Student: The binder covers a patch of beta strands and neighboring loops on a DUF1934 domain-containing protein from Sporomusaceae. What does that surface offer?

Target sequence: MIDIVITIIGTQKDEKGEESRIECTTKGRYYERNNIRYIVYKDSEISGIEGVTTMLKVYDRHVVLVRTGSVDHKQEFLLGEKSYSMYHTPYGTMQMSILTNSLNMALTSTIGTITIEYELEINGQWQSANTLSISIQEESISGH

Starting minibinder: SKREEVVRPAKLILLIFAAEKGEFYAALNREEYDELVDARFEFVKEEARKIDPDISDEEIREILREAMRELRKELKQ

Computed backbone of the complex, before any changes:
Amino acid sequence: MIDIVITIIGTQKDEKGEESRIECTTKGRYYERNNIRYIVYKDSEISGIEGVTTMLKVYDRHVVLVRTGSVDHKQEFLLGEKSYSMYHTPYGTMQMSILTNSLNMALTSTIGTITIEYELEINGQWQSANTLSISIQEESISGH
Amino acid sequence: SKREEVVRPAKLILLIFAAEKGEFYAALNREEYDELVDARFEFVKEEARKIDPDISDEEIREILREAMRELRKELKQ
């Protein structure tokens, strides 16, 4: 496992055209196993929810985002496809779907950027057009 | 009670939106706060009326406001 610095930029545009943006920098862990890249970090700086861990599994042509803790959710980002999933929370479950419009993966070992553009539906209702950008680099040892 | 049973789906909706859209923890003025309640009302309305067919729209909004306050307390430091 390698210690990394992760910069996450999320944007959302709703049906009224109103945009929101979240940017945070956090520490995480990187590892590779069976040709899959894993990026692990705590989600509190993005969502504000304590006790949620996010794992990003980066495959050759798709990405899986797994959240565990206060919520449990597995999102698959398959370019050009609608993917259904279930949110599990202490208060119940809800169906979600994601249509992935763009998937750009430019990772070289422990450095690079993944950018995902997708449309979000919750309980069958369209919510927003989203962008998720995740940039990683190895944590600096000297000079910082 | 029927009110307490509606709080649960209200918290479900608010938590999912916080996780996916980050809206829950932003500092909000009163107008933004009311807009968030209105936006989540539609998701809660159908579930609330399955539990209590006679529940009013204003009572659902009051439950959403209460659930939001409780979740911020439960999920923050």

Tutor: Much of it is nonpolar or aromatic, including target Ile49, Val71, Tyr87, Tyr91, Met94 and Ile122. The binder's first helix lies across it, with Glu20 forming a salt bridge to target Arg67, while the second and third helices add further contacts. All structures and binding outcomes here come from a predictive model, not from measurement.

Student: What happens with the binder mutations Lys11Asn and Ala19Ser?

Tutor: The mutant is strongly disfavored by the calculation, so the starting design remains the incumbent, our best so far. In the first helix, Lys11 rests against target Tyr91 and Ala19 against target Tyr87. The mutant cannot be placed reliably, leaving its contacts unknown. Short polar side chains may suit these aromatic neighbors poorly, but neither mutation can be blamed alone.

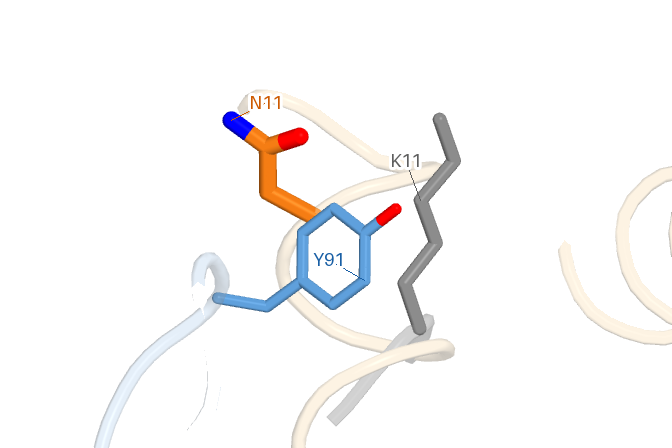
Lys11Asn near target Tyr91, with the mutant overlaid on the earlier pose, the old side chain gray, the new one orange and the target blue. Throughout, dashed lines are the polar contacts of just the one model drawn; the description keeps to bonds found in a majority of the models.

Student: What about Ala19Leu?

Tutor: It is predicted to bind better and becomes the incumbent. Where alanine meets only target Tyr87, leucine also reaches Ile49, Val52, Arg67 and Val71, and its backbone hydrogen-bonds to Arg67. The larger nonpolar side chain probably fills a hollow that alanine leaves open, shielding greasy surface from water.

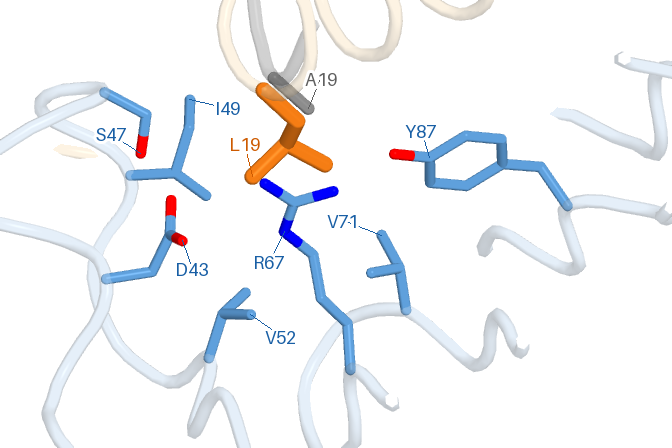
Ala19Leu among target Ile49, Val52, Arg67, Val71 and Tyr87.

Student: How does Phe17Leu with Glu47Gln compare?

Tutor: That is a poorer predicted binder, and both mutations are dropped. Phe17, in the first helix, lies against target Ile122 and Gln127, whereas leucine keeps only Ile122. In the second helix, Glu47 has no consistent partner in this incumbent, and glutamine just grazes target Asn123. Losing the ring's reach may be the cost, though the pairing prevents a firm conclusion.

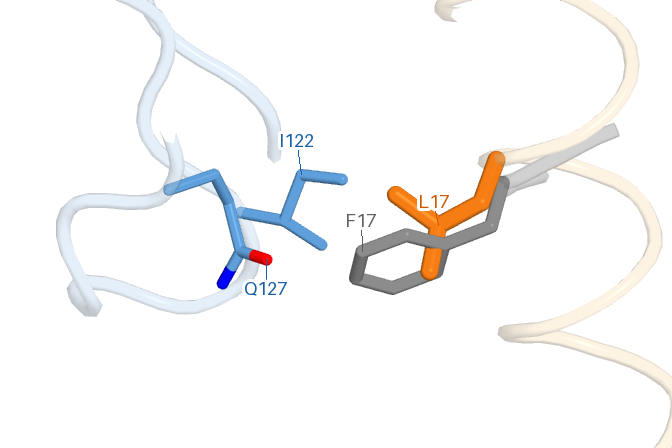
Phe17Leu beside target Ile122 and Gln127.

Student: And Leu19Tyr?

Tutor: The mutation is predicted to be deleterious, so leucine stays. Tyrosine retains target Ile49, Val52, Arg67 and Val71 and adds Asp43, but loses Tyr87 and the backbone hydrogen bond to Arg67. The hollow seems to suit a medium aliphatic side chain better than a long, rigid ring with a polar tip.

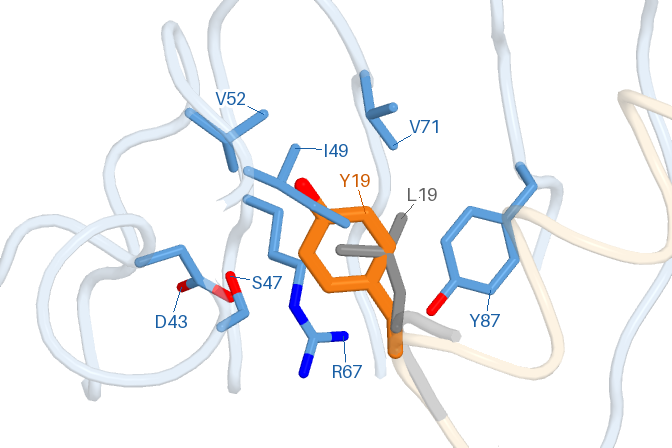
Leu19Tyr with target Asp43, Ile49, Val52, Arg67, Val71 and Tyr87.

Student: What does Ala18His do?

Tutor: It is predicted to be neutral and is not kept. Both side chains touch target Ile49 from the first helix, and histidine adds a hydrogen bond to the backbone of target Ser47. Other contacts come and go, with binder Leu15 losing Ile49, for instance. A new hydrogen bond may gain little when it replaces bonds to water.

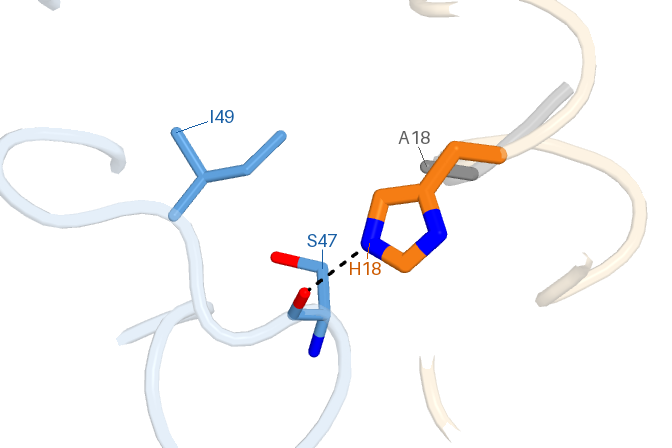
Ala18His next to target Ser47 and Ile49.

Student: How does Phe43Leu fare?

Tutor: The calculation favors it, making this mutant the incumbent. In the second helix, leucine keeps target Ile122 and Gln125 but gives up Gln127. Elsewhere, binder Ile13 gains target Met94 and binder Phe24 gains target Ser47 and Gly48, while binder Leu19 loses target Tyr87. The smaller side chain may let the whole binder settle differently.

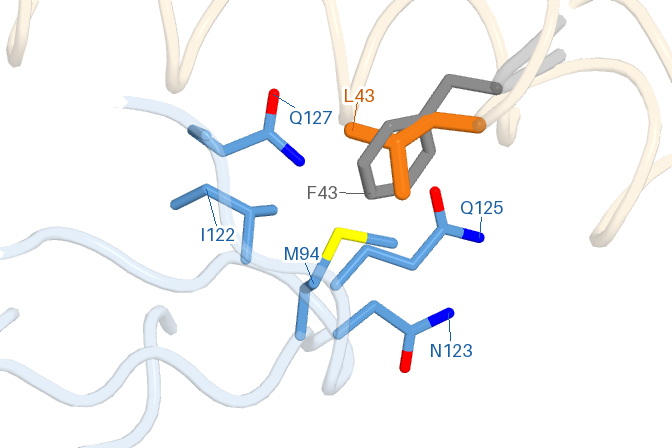
Phe43Leu near target Ile122, Gln125 and Gln127.

Student: What about Leu12Phe together with Glu20Tyr?

Tutor: By the model, this mutant is far less likely to bind, and the incumbent stands. Leu12 normally sits against target Thr89, Tyr91, Gly92 and Met94. Glu20 pairs with target Arg67, hydrogen-bonds to Tyr87 and touches Met96. No trustworthy arrangement emerges for the mutant. Tyrosine lacks the charge for that salt bridge, and either new ring could crowd the interface, but their effects cannot be separated.

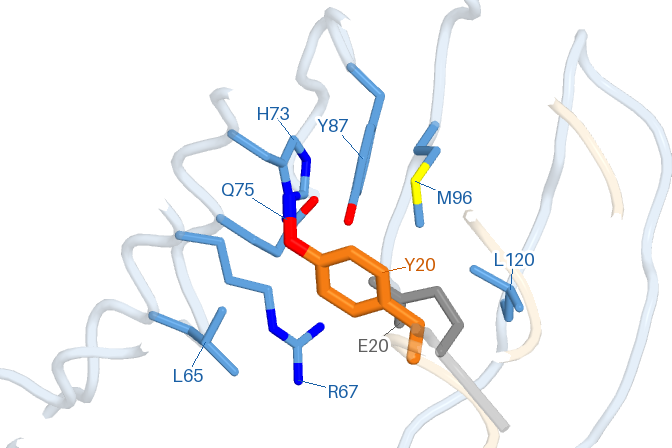
Glu20Tyr among target Arg67, His73, Tyr87 and Met96.

Student: And Leu12Ala with Lys21Asn?

Tutor: Together they are predicted to be beneficial, and both carry forward. Alanine keeps only target Tyr91 of leucine's partners, while Asn21 touches target Gln12 as lysine does. Along the same helix, Ile16 gains target Thr89, Phe17 gains target Leu120 and Leu19 gains target Asp43. Less bulk at position 12 may let the helix sit closer, although Lys21Asn could also contribute.

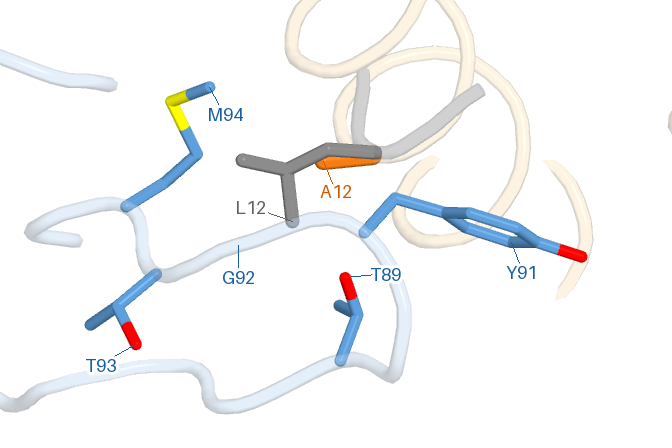
Leu12Ala beside target Thr89, Tyr91, Gly92 and Met94.

Student: What comes of Ala39Arg?

Tutor: Predicted binding is about the same, so alanine stays. It has no regular target contact from its place in the second helix, and even the long arginine only brushes target Ser20, probably too lightly to matter.

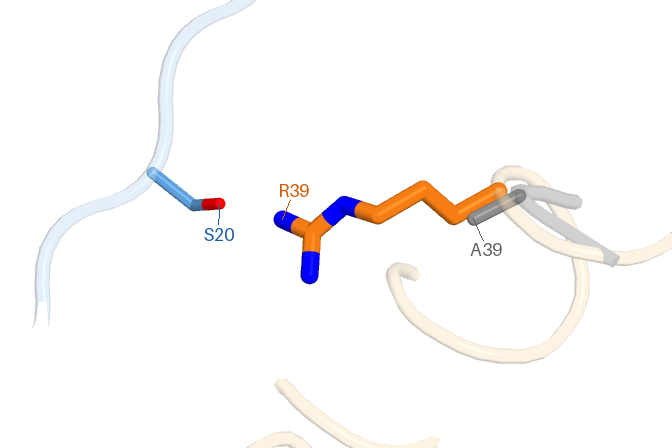
Ala39Arg near target Ser20.

Student: How about Pro9Met and Phe24Asn?

Tutor: This mutant is a better predicted binder and takes over as incumbent. Pro9 lightly touches target Tyr91 and Met94, and methionine skims only Met94. In the binder's loop, Asn24 keeps target Ser47 but loses Gly48. Meanwhile, binder Leu43 gains target Gln127 and binder Glu46 gains target Gln125. The contacts at the mutated sites do not explain the result. Replacing proline might steady the first helix, and asparagine might suit a partly exposed loop, but neither is tested alone.

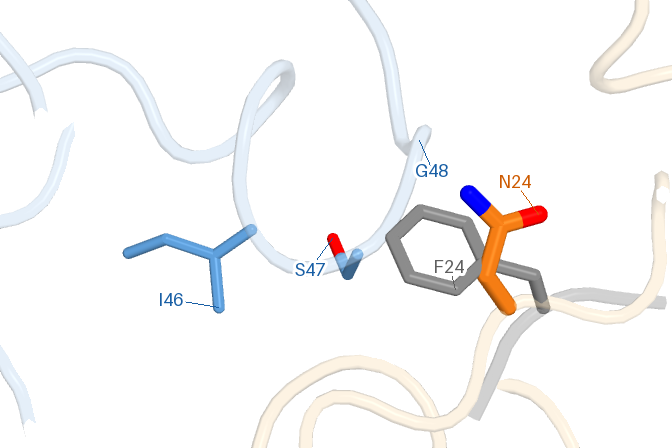
Phe24Asn alongside target Ile46, Ser47 and Gly48.

Student: What do Arg30Ala and Glu42Asn do?

Tutor: The calculation neither favors nor disfavors them, and neither is kept. Both lie in the second helix. Position 30 has no lasting target contact with either side chain. Glu42 grazes target Gln125, and asparagine adds only a faint touch on target Glu15. Binder Met9 sits more firmly against target Met94, without evident benefit.

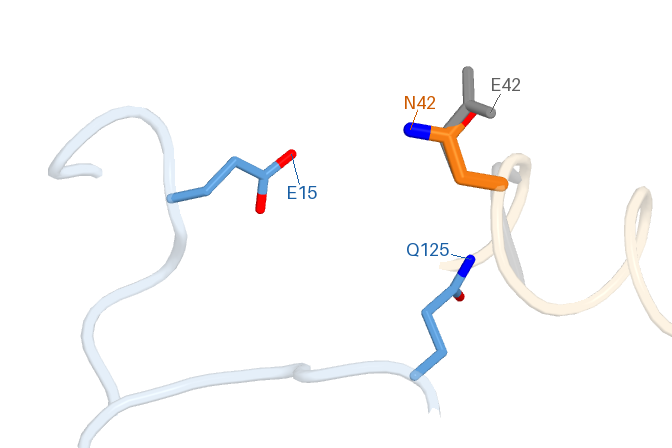
Glu42Asn with target Glu15 and Gln125.

Student: And Leu15Tyr with Glu46Thr?

Tutor: The mutant is about as likely to bind, by the model, so the incumbent holds. Tyr15 keeps leucine's contacts with target Ile49, Val71, Thr89 and Tyr91 and adds Pro90. Thr46 hydrogen-bonds to target Gln125, which glutamate simply leans against, and binder Met9 again settles against target Met94. Position 15 appears to have room for a ring, at least in this pairing.

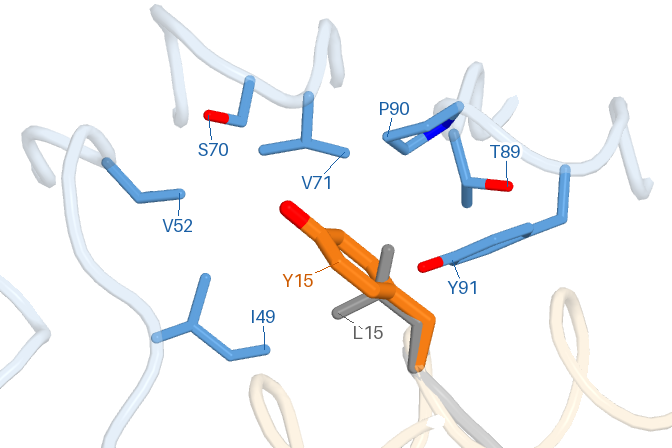
Leu15Tyr among target Ile49, Val71, Thr89, Pro90 and Tyr91.

Student: What does Glu46Thr do alone?

Tutor: It is predicted to be neutral and is left behind. The same exchange occurs in the second helix, with a hydrogen bond to target Gln125 replacing simple contact. This suggests that Leu15Tyr is also roughly neutral, with no gain masked by its partner.

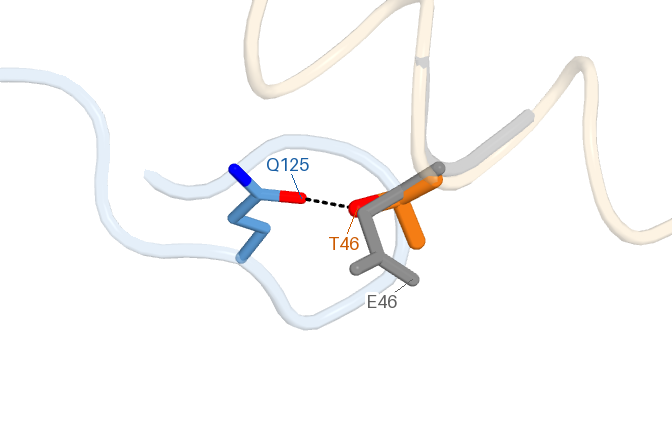
Glu46Thr beside target Gln125.

Student: And Glu42Asn by itself?

Tutor: The prediction hardly moves, and glutamate stays. Asparagine again skims target Glu15 as well as Gln125, while binder Glu46 loses its contact with Gln125. These glancing polar contacts seem to count for little.

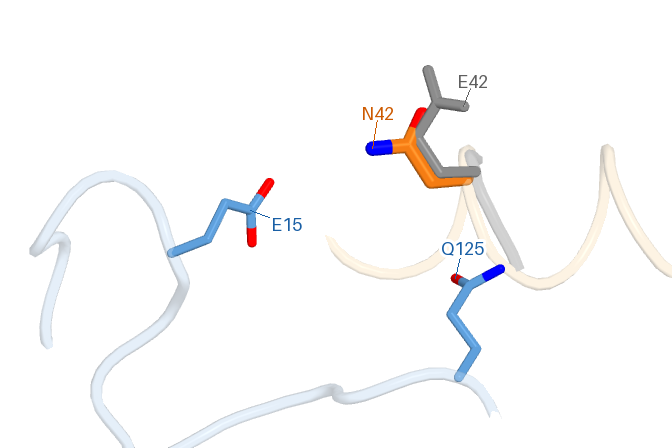
Glu42Asn near target Glu15 and Gln125.

Student: How does Glu47Phe compare?

Tutor: It is predicted to bind worse and is discarded. In this incumbent, Glu47 lies against target Asn123 and hydrogen-bonds to it. Phenylalanine touches Asn123 and reaches target Met94, but cannot make that bond, and binder Phe17 loses target Leu120. The added nonpolar contact apparently fails to repay those losses.

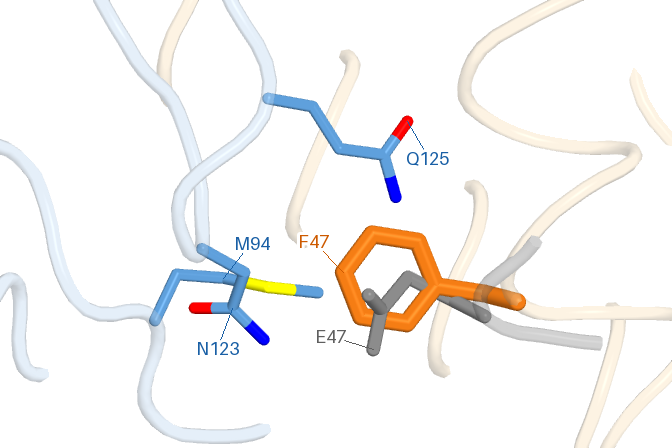
Glu47Phe with target Met94, Asn123 and Gln125.

Student: What about Glu23Leu with Ala39Arg?

Tutor: The pair leaves predicted binding essentially unchanged and is not adopted. Loop position 23 only brushes target Ser47 with either side chain. Unlike alanine, Arg39 engages the target, here hydrogen-bonding to Ser20 and the backbone of Glu19, while binder Glu46 loses target Gln125. The cost of immobilizing a flexible, well-hydrated arginine may offset its new bonds.

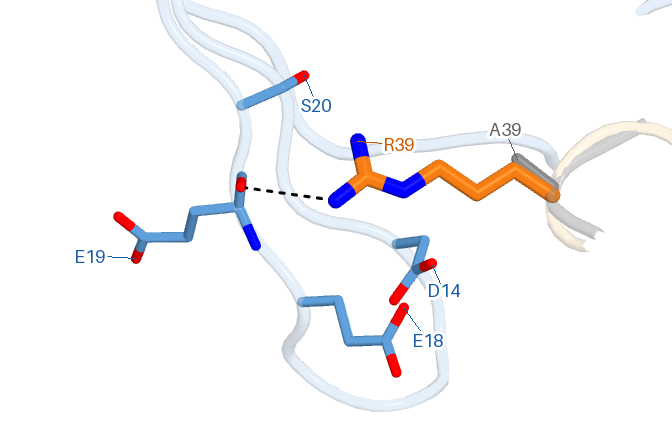
Ala39Arg near target Asp14, Glu18, Glu19 and Ser20.

Student: Which design comes out best overall?

Tutor: The incumbent carrying Pro9Met, Leu12Ala, Ala19Leu, Lys21Asn, Phe24Asn and Phe43Leu. It is predicted to bind far better than the starting design, and its interface is modelled with confidence.

Final sequence: SKREEVVRMAKAILLIFALENGENYAALNREEYDELVDARFELVKEEARKIDPDISDEEIREILREAMRELRKELKQ

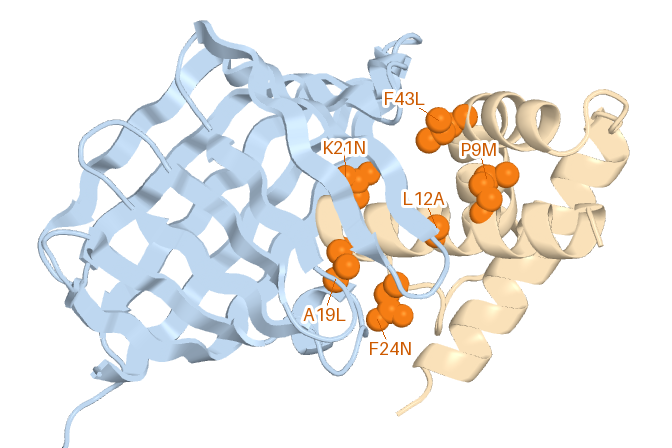
The whole final complex, with the target pale blue, the binder pale orange and side chains that differ from the start as orange spheres.

Student: So what does this target want from a binder?

Tutor: The predictions favor a largely nonpolar face on the first helix, with side chains sized to their sites. Leucine at 19, against target Ile49, Val52, Arg67 and Val71, is preferred to both alanine and tyrosine. Position 15 accepts leucine or tyrosine, Ile16 covers target Tyr87, Thr89 and Met94, and Phe17 reaches target Leu120, Ile122 and Gln127. Beside them, Glu20 supplies an acidic partner for target Arg67 and Tyr87. Target Tyr91 is surrounded by binder residues, including Arg8, Lys11 and the third helix's Leu71 and Glu74.

On the second helix, the calculation prefers leucine to phenylalanine at 43, and hydrogen-bonding glutamate to phenylalanine at 47. Ala12 with Asn21, and Met9 with Asn24, are favored as pairs, with their individual shares unknown.

The predictions argue most strongly against short polar residues at 11 and 19 together, or aromatic rings at 12 and 20 together, and they also disfavor Phe17Leu combined with Glu47Gln. Extra hydrogen bonds from positions 18, 39 and 46 bring no clear predicted gain. What the model favors is a close nonpolar fit that keeps the polar partnerships of Glu20 and Glu47 intact.